Editing a nanobody against a DUF2116 family zinc-ribbon protein

A glutamine in a loop of the target, surrounded by aromatic and polar side chains of the binder, is the landmark of this site. The target is a DUF2116 family Zn-ribbon domain-containing protein from an unclassified Bacteroidota bacterium, possibly just one domain of it, and the binder is a nanobody. However believable, the structures and binding effects described here are computed, not measured.

Target sequence: MKERKCLECSEVIYGRSDKKFCSDQCRNTFNNRTNSISNTYIRKVNYIIRKNRKILEESLENSEKDAIRINRKKLIDKGFNFDYYTNIYKTQNNKYYYFSYEYGFTKIDDEYYTVVLRREYLNE

Starting nanobody: QVQLVESGGGLVQAGGSLRLSCAASGSIFGIGDMGWYRQAPGKERELVAAISYFGGTNYADSVKGRFTISRDNAKNTVYLQMNSLKPEDTAVYYCNFDTIYGGNPRGGGVNYWGKGTPVTVSS

Predicted starting complex, target first:
Amino acid sequence: MKERKCLECSEVIYGRSDKKFCSDQCRNTFNNRTNSISNTYIRKVNYIIRKNRKILEESLENSEKDAIRINRKKLIDKGFNFDYYTNIYKTQNNKYYYFSYEYGFTKIDDEYYTVVLRREYLNE
Amino acid sequence: QVQLVESGGGLVQAGGSLRLSCAASGSIFGIGDMGWYRQAPGKERELVAAISYFGGTNYADSVKGRFTISRDNAKNTVYLQMNSLKPEDTAVYYCNFDTIYGGNPRGGGVNYWGKGTPVTVSS
Repeated sequence: MKERKCLECSEVIYGRSDKKFCSDQCRNTFNNRTNSISNTYIRKVNYIIRKNRKILEESLENSEKDAIRINRKKLIDKGFNFDYYTNIYKTQNNKYYYFSYEYGFTKIDDEYYTVVLRREYLNE
Repeated sequence: QVQLVESGGGLVQAGGSLRLSCAASGSIFGIGDMGWYRQAPGKERELVAAISYFGGTNYADSVKGRFTISRDNAKNTVYLQMNSLKPEDTAVYYCNFDTIYGGNPRGGGVNYWGKGTPVTVSS
């Protein structure tokens, strides 16, 4: 007979063949740890996107328009993460704007980006 | 309301040059993307070149090195300088303006199109 082991503590399990834990305590500990890992990741991503939004918002503080040109290095120095956003807006002309909520960015060249505020996102 | 008016098309010999202009009128030209499309008879409309408000550009592979897009934000005008023209550049050229502002949040921005300006390149 093969021994069956608890998924949490690795002790031998006796009883029904569908039993995965040796106790309710082990089952609860296993489930709580798994949920904590997922919640930590969700909070990490939320923090990145909220920080990105704040950086873009600050870039527009003194703009007369809902757009400004900004140096890539200034974004990097503030800790901007180009890989995280809430959505993408693709224009008819195949230009991509990456939004952290209502604030977006698009690449101009290796040195510069455009930052925009799309107020229409706030009206949903 | 935005209206787009193209000009500068015509008949030209292969190897020649043309400069297309597209003037936008109305209250919301500002920050949106502008582009040039072309459509030859029996073909689908294709993107030729695009430019954002602050100068980011992209080009179709077939026109790189020969065509240059630019814009004058003070005049609300976009230009296409077409050099070393070939018979396969023959098409009706359309201006597009994609407003990033003022559009439907779910459906993207509002797009405006010009009526087109014909370009014929003879061999």

Numbering runs sequentially along each chain, not by an antibody scheme. The landmark is target Q92, which meets binder Y37 and W113 from the framework and N96, D98 and N111 from CDR3, the third binding loop. CDR1 and CDR2 rest against nearby target strands. Every edit is in the binder, and each candidate is compared with the parent sequence, meaning the best design so far.

What does I31Y do in CDR1, where the isoleucine rests against target A67 and V116?

Prediction: The edit is favored by the calculation and joins the parent sequence. Tyrosine lies against target K65 and A67, while the backbones of binder G102 and P105 gain hydrogen bonds to target R118. The broad ring may suit the long hydrocarbon stem of the lysine.

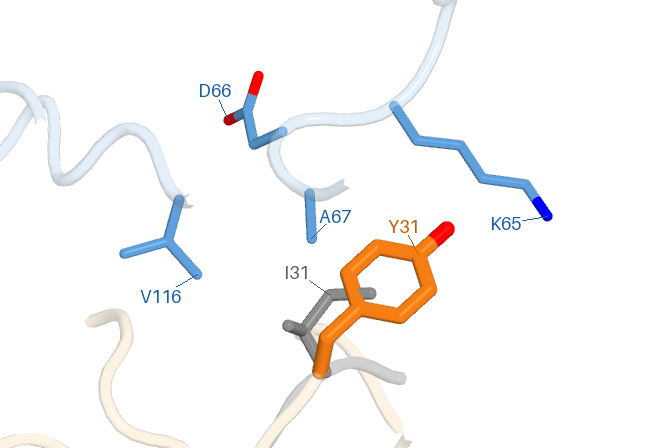
I31Y near target K65, D66, A67 and V116, with the old side chain gray, the new one orange and target residues blue. Each close-up shows one of several predicted models, with close polar atoms joined by dashes; the text goes by what most predictions agree on, which may be fewer bonds.

How does I100L fare in CDR3, where isoleucine nestles against target Y89, Y97 and V116 and its backbone hydrogen-bonds to R118?

Prediction: This candidate is superior by the score, so L100 is kept. Leucine preserves those contacts. Binder P105 gains contact with target E124, while binder G107 and G108 lose backbone bonds to target R118. Branching farther from the backbone may fit this hydrophobic patch better, though the contacts do not settle the reason.

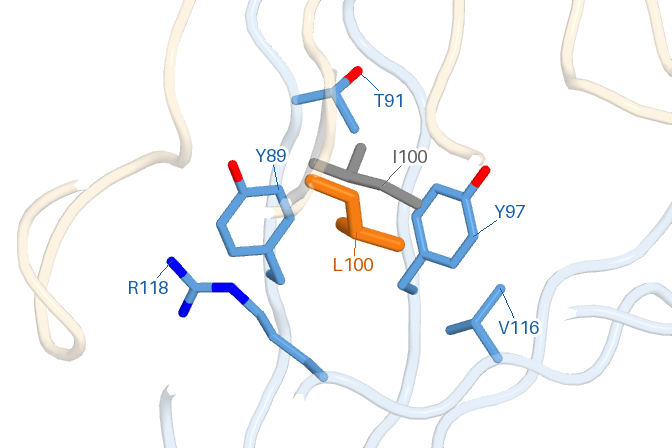
I100L among target Y89, T91, Y97, V116 and R118.

What about G35S+Y101R? Binder G35 in CDR1 grazes target N93, while Y101 in CDR3 leans on target E120 and hydrogen-bonds to the backbones of D66 and L117.

Prediction: The pair is predicted to be neutral, and the parent sequence stays. Serine only brushes target N93, as arginine does E120. Binder D33 loses its bond to target T91, but binder Y31 and S52 gain bonds to target D66 and K95, respectively. Gains and losses may cancel.

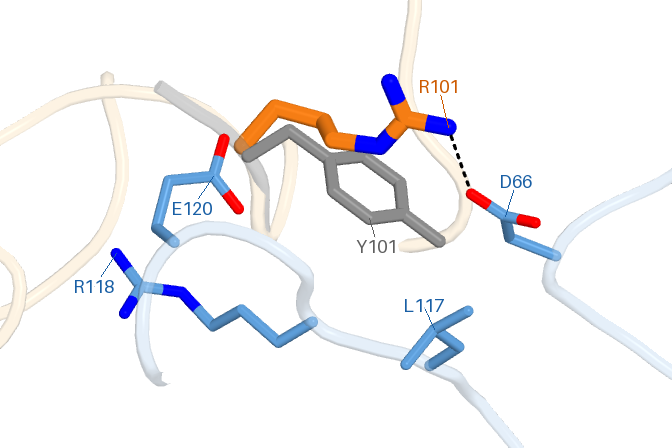
Y101R with target D66, L117, R118 and E120.

What follows from D33N in CDR1, where aspartate hydrogen-bonds to target T91 and N93 and lies against K95?

Prediction: The calculation strongly disfavors it, and it is dropped. No reliable binding arrangement emerges. Asparagine has a similar shape but loses the charge and trades an acceptor oxygen for a donor group, which suggests that a carboxylate matters beside the target's lysine and hydrogen-bond donors.

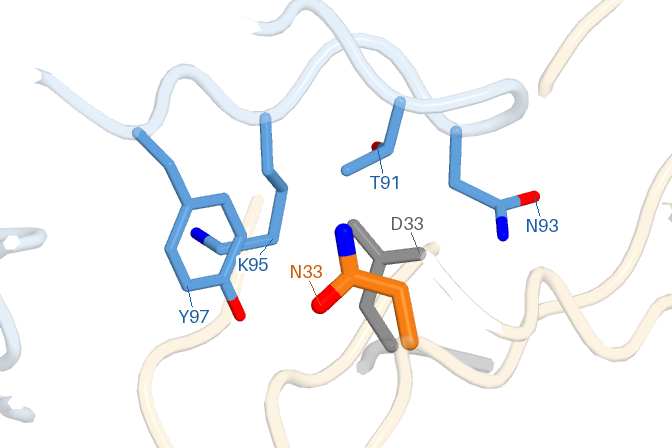
D33N laid onto the earlier pose, with target T91, N93, K95 and Y97.

How does G35F fare, putting a ring where glycine scarcely reaches target N93?

Prediction: It is far inferior by the score and is not kept. Phenylalanine does press against N93, and binder D33 gains a salt bridge to target K95, but D33 loses its hold on target T91 and its packing with N93. The ring probably crowds this polar cluster.

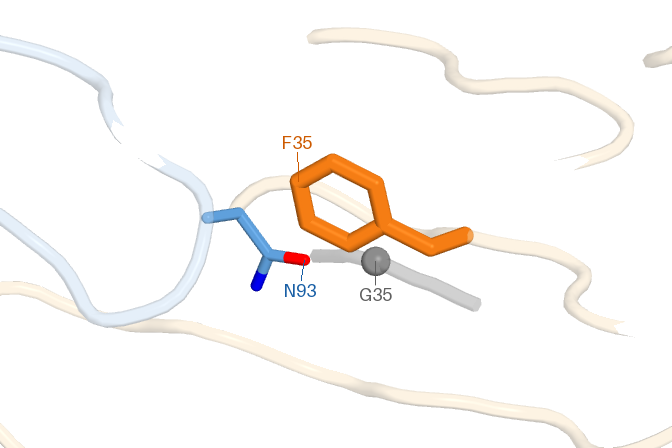
G35F beside target N93.

What happens with G56D in CDR2, where glycine lightly touches target K95 and I108?

Prediction: The edit is predicted to be strongly deleterious, so glycine stays. The binder cannot be placed with confidence, leaving the cause uncertain. Despite the nearby lysine, aspartate may lack room, or the loop may need a backbone shape that glycine adopts more easily.

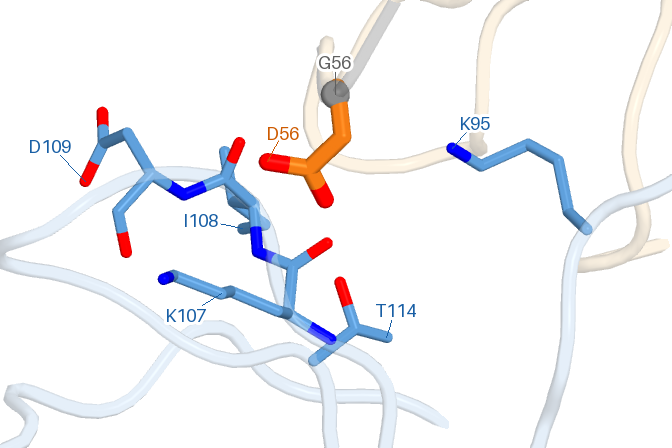
G56D laid onto the earlier pose, with target K95, K107, I108, D109 and T114.

And G55N, at the neighboring glycine that just skims target I108?

Prediction: It is disfavored by the calculation and set aside. Asparagine makes no more contact than glycine, and binder P105 loses touch with target E124. The local contacts do not explain the result.

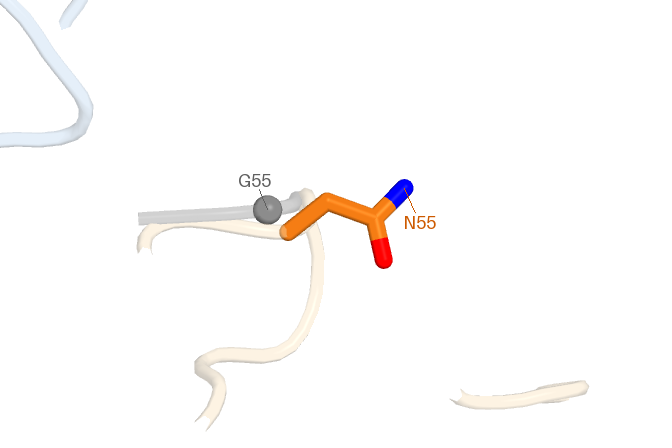
G55N, with no target residue close enough to be drawn.

What does Y31F do, removing the hydroxyl from a ring that lies along target K65, D66 and A67?

Prediction: The candidate is inferior by the score, and tyrosine remains. Phenylalanine touches the same residues, but binder L100 loses contact with target V116, and binder P105 with target E120. The hydroxyl seems to help, perhaps by suiting the charged surroundings.

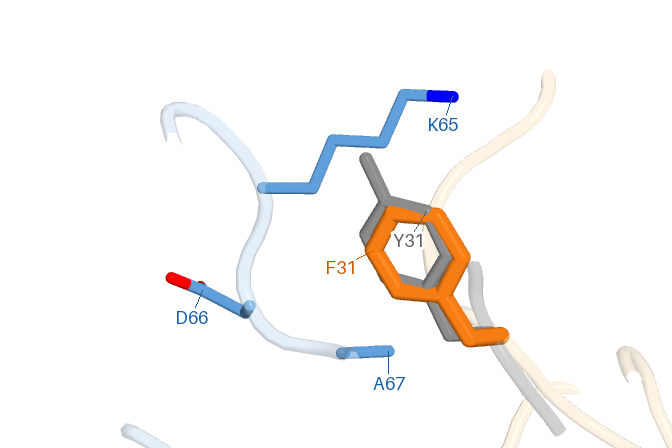
Y31F against target K65, D66 and A67.

How about S52Y in CDR2, where a small serine sits against target K95?

Prediction: Strongly disfavored by the calculation, this edit is discarded. It yields no trustworthy model of the complex. A plausible inference is that tyrosine is too large for the space beside the lysine.

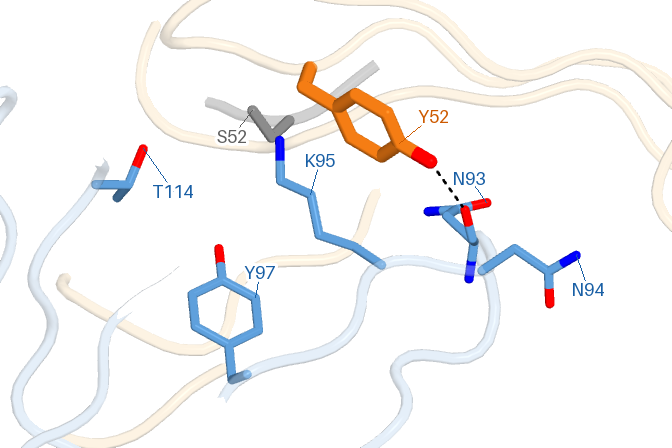
S52Y laid onto the earlier pose, with target N93, N94, K95, Y97 and T114.

What comes of G102K in CDR3, where the glycine backbone hydrogen-bonds to target R118 and E120?

Prediction: The score is about level, and the parent sequence is unchanged. Lysine keeps the backbone bond to E120 and packs against it, but the bond to R118 goes, as does that from binder G109 to target Y89. No salt bridge appears, and the added packing may merely offset the losses.

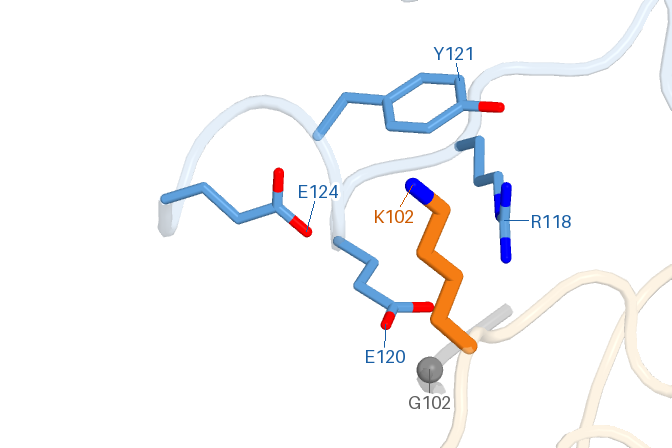
G102K, with the old binder laid onto the new pose, near target R118, E120, Y121 and E124.

What is the effect of G32I+N96A? Binder G32 in CDR1 brushes target Y97, while N96 in CDR3 rests on target Q92 and hydrogen-bonds to N93.

Prediction: Together they are predicted to be highly deleterious, and neither is kept. The binder shifts on the target, isoleucine finds no steady partner, and alanine bonds to N93 through its backbone. Binder Y37 loses a bond to target Q92. Either the added bulk or the missing amide could be responsible.

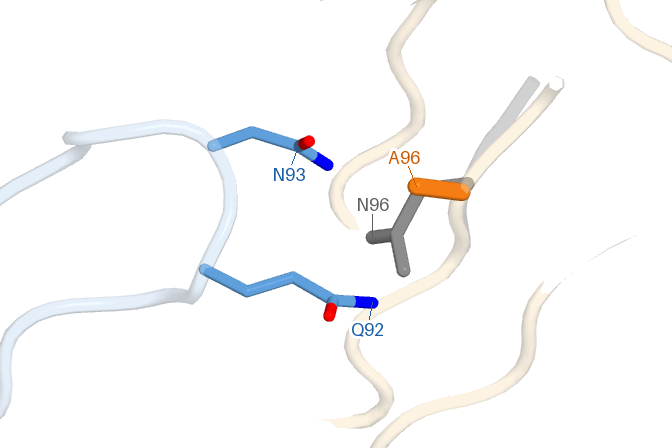
N96A beside target Q92 and N93.

How does Y101R+G109P fare in CDR3? Binder Y101 touches target E120 and bonds to the backbones of D66 and L117, while the backbone of binder G109 bonds to target Y89.

Prediction: The pair is predicted to be beneficial, and both edits enter the parent sequence. Arginine forms a salt bridge with target E120, and proline packs against target Y89 and R118. Charge pairing and a stiffer loop may outweigh the lost hydrogen bonds. Neither edit can be credited alone, and Y101R brings no net gain when paired with G35S.

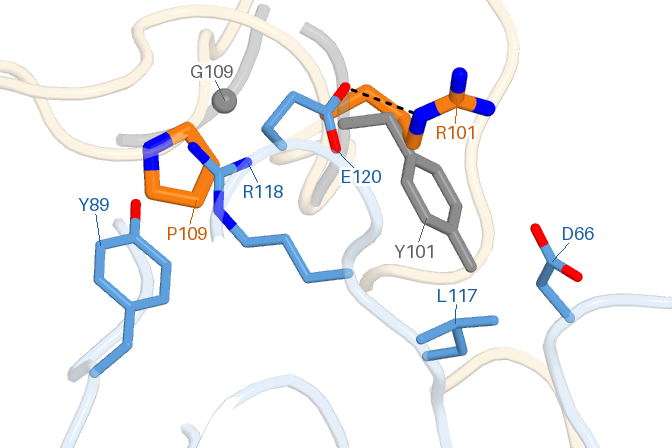
Y101R+G109P with target D66, Y89, L117, R118 and E120.

What does Y53N do in CDR2, where tyrosine has only a glancing contact with target K65?

Prediction: By the score it is far inferior, so tyrosine is retained. Asparagine grazes target A67, and hydrogen bonds disappear from binder D33, N58 and G102 to target N93, K95 and E120, respectively. The ring may support the binder's loops in a way its light target contact does not reveal.

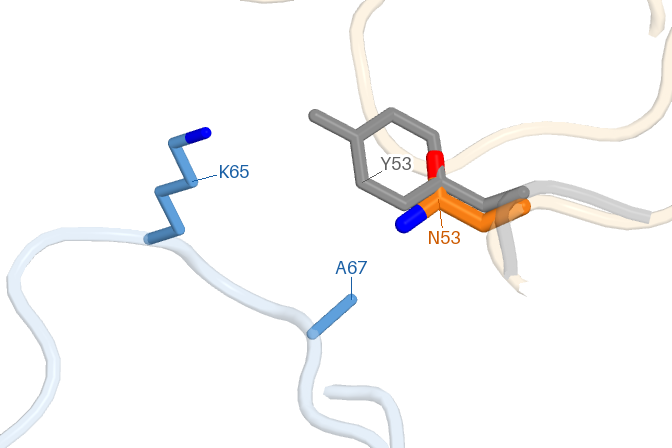
Y53N near target K65 and A67.

What about D33A+D98H? Binder D33 bonds to target T91 and N93 and touches K95, while D98 in CDR3 bonds to target Y89 and the backbone of Q92 and touches T91.

Prediction: The calculation heavily disfavors this candidate, and it goes no further. No dependable placement is found. Removing both carboxylates probably dismantles the hydrogen-bond network around the target loop, although the share due to D98H is unknown.

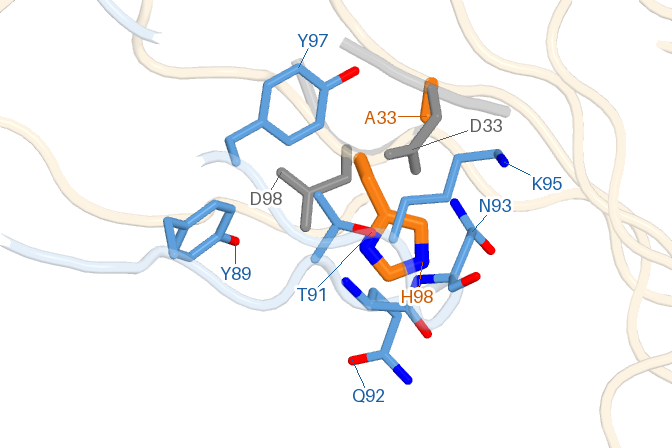
D33A+D98H laid onto the earlier pose, with target Y89, T91, Q92, N93, K95 and Y97.

What happens with G35Q, which adds a polar side chain where glycine faintly touches target N93?

Prediction: It is predicted to be strongly deleterious and is left out. Glutamine hydrogen-bonds to N93, but binder D33 trades its bond to target T91 and its backbone bond to N93 for links to K95 and Y97. As with phenylalanine, size may be the problem. Losing the T91 bond cannot be the whole explanation, since the neutral candidate containing G35S loses it too.

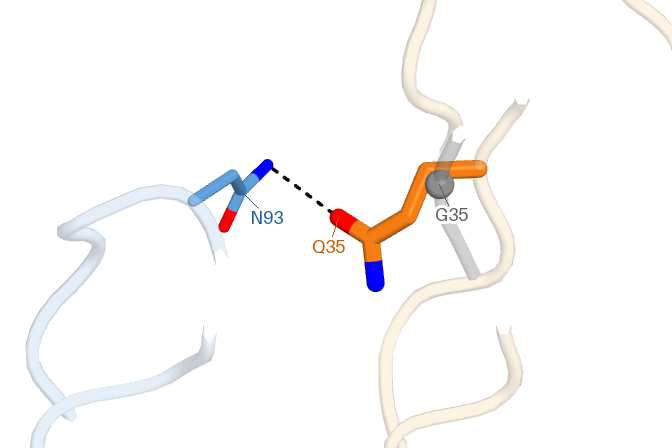
G35Q beside target N93.

How does Y31I+G35T fare, given that the tyrosine covers target K65, D66 and A67 and the glycine skims target N93?

Prediction: The pair is far inferior by the score and is not adopted. Isoleucine returns to target A67 and V116, threonine hardly reaches N93, and binder D33 again lets go of target T91. Undoing the earlier gain at position 31 and adding a branched side chain at 35 may both contribute.

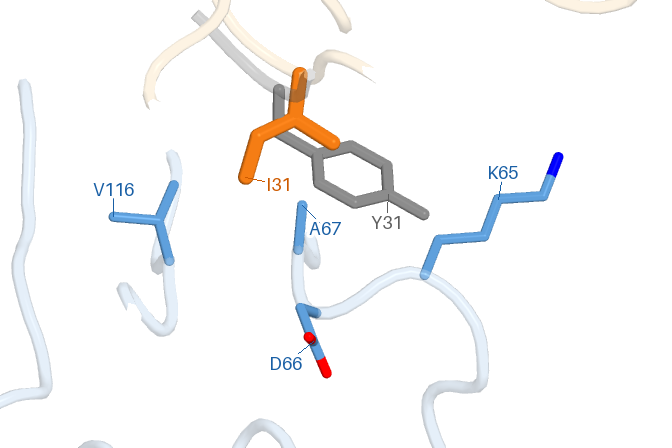
Y31I with target K65, D66, A67 and V116.

What results from Y31A+G32N, replacing the ring on target K65, D66 and A67 and the glycine at the edge of target Y97?

Prediction: This candidate is strongly disfavored by the calculation, and the parent sequence stands. Alanine touches only target V116, asparagine has no lasting contact, and binder D33 loses its bonds to target N93. Lost ring packing or a reshaped CDR1 could explain it, but the edits are not separated.

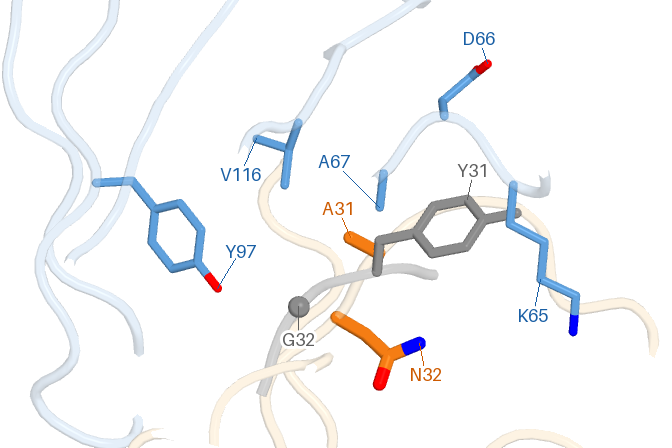
Y31A+G32N with target K65, D66, A67, Y97 and V116.

The best design overall carries I31Y+I100L+Y101R+G109P. It is far superior to the starting nanobody by the score, and its interface is predicted with confidence.

Final sequence: QVQLVESGGGLVQAGGSLRLSCAASGSIFGYGDMGWYRQAPGKERELVAAISYFGGTNYADSVKGRFTISRDNAKNTVYLQMNSLKPEDTAVYYCNFDTLRGGNPRGGPVNYWGKGTPVTVSS

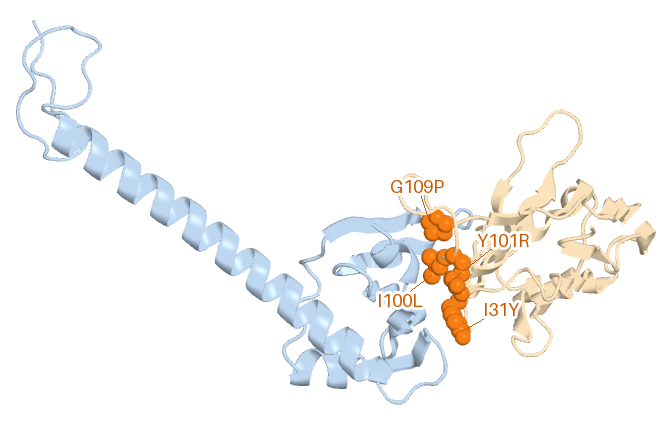
The whole final complex, with the target pale blue, the binder pale orange and side chains that differ from the start as orange spheres.

What does this target want from a binder?

The predictions favor a polar grip on the target stretch from Y89 to K95. Binder D33, Y37, N96 and D98 supply hydrogen bonds, with L47, N111 and W113 packed around them. At position 33, even the similar asparagine is a poor substitute for aspartate.

Around that core, the favored binder has tyrosine at 31 over target K65 to A67, and leucine at 100 against target Y89, Y97 and V116. Binder F54, never edited, covers target A67, I68, R69 and T114. Arginine at 101, facing target E120, and proline at 109, against target Y89 and R118, are favored as a pair.

The predictions argue against large side chains at binder positions 35 and 52, and for keeping G55, G56 and Y53, since light contact does not mean a position is free to change. Edits at binder G32, N96 and D98 also call for caution, although each is disfavored only as part of a pair.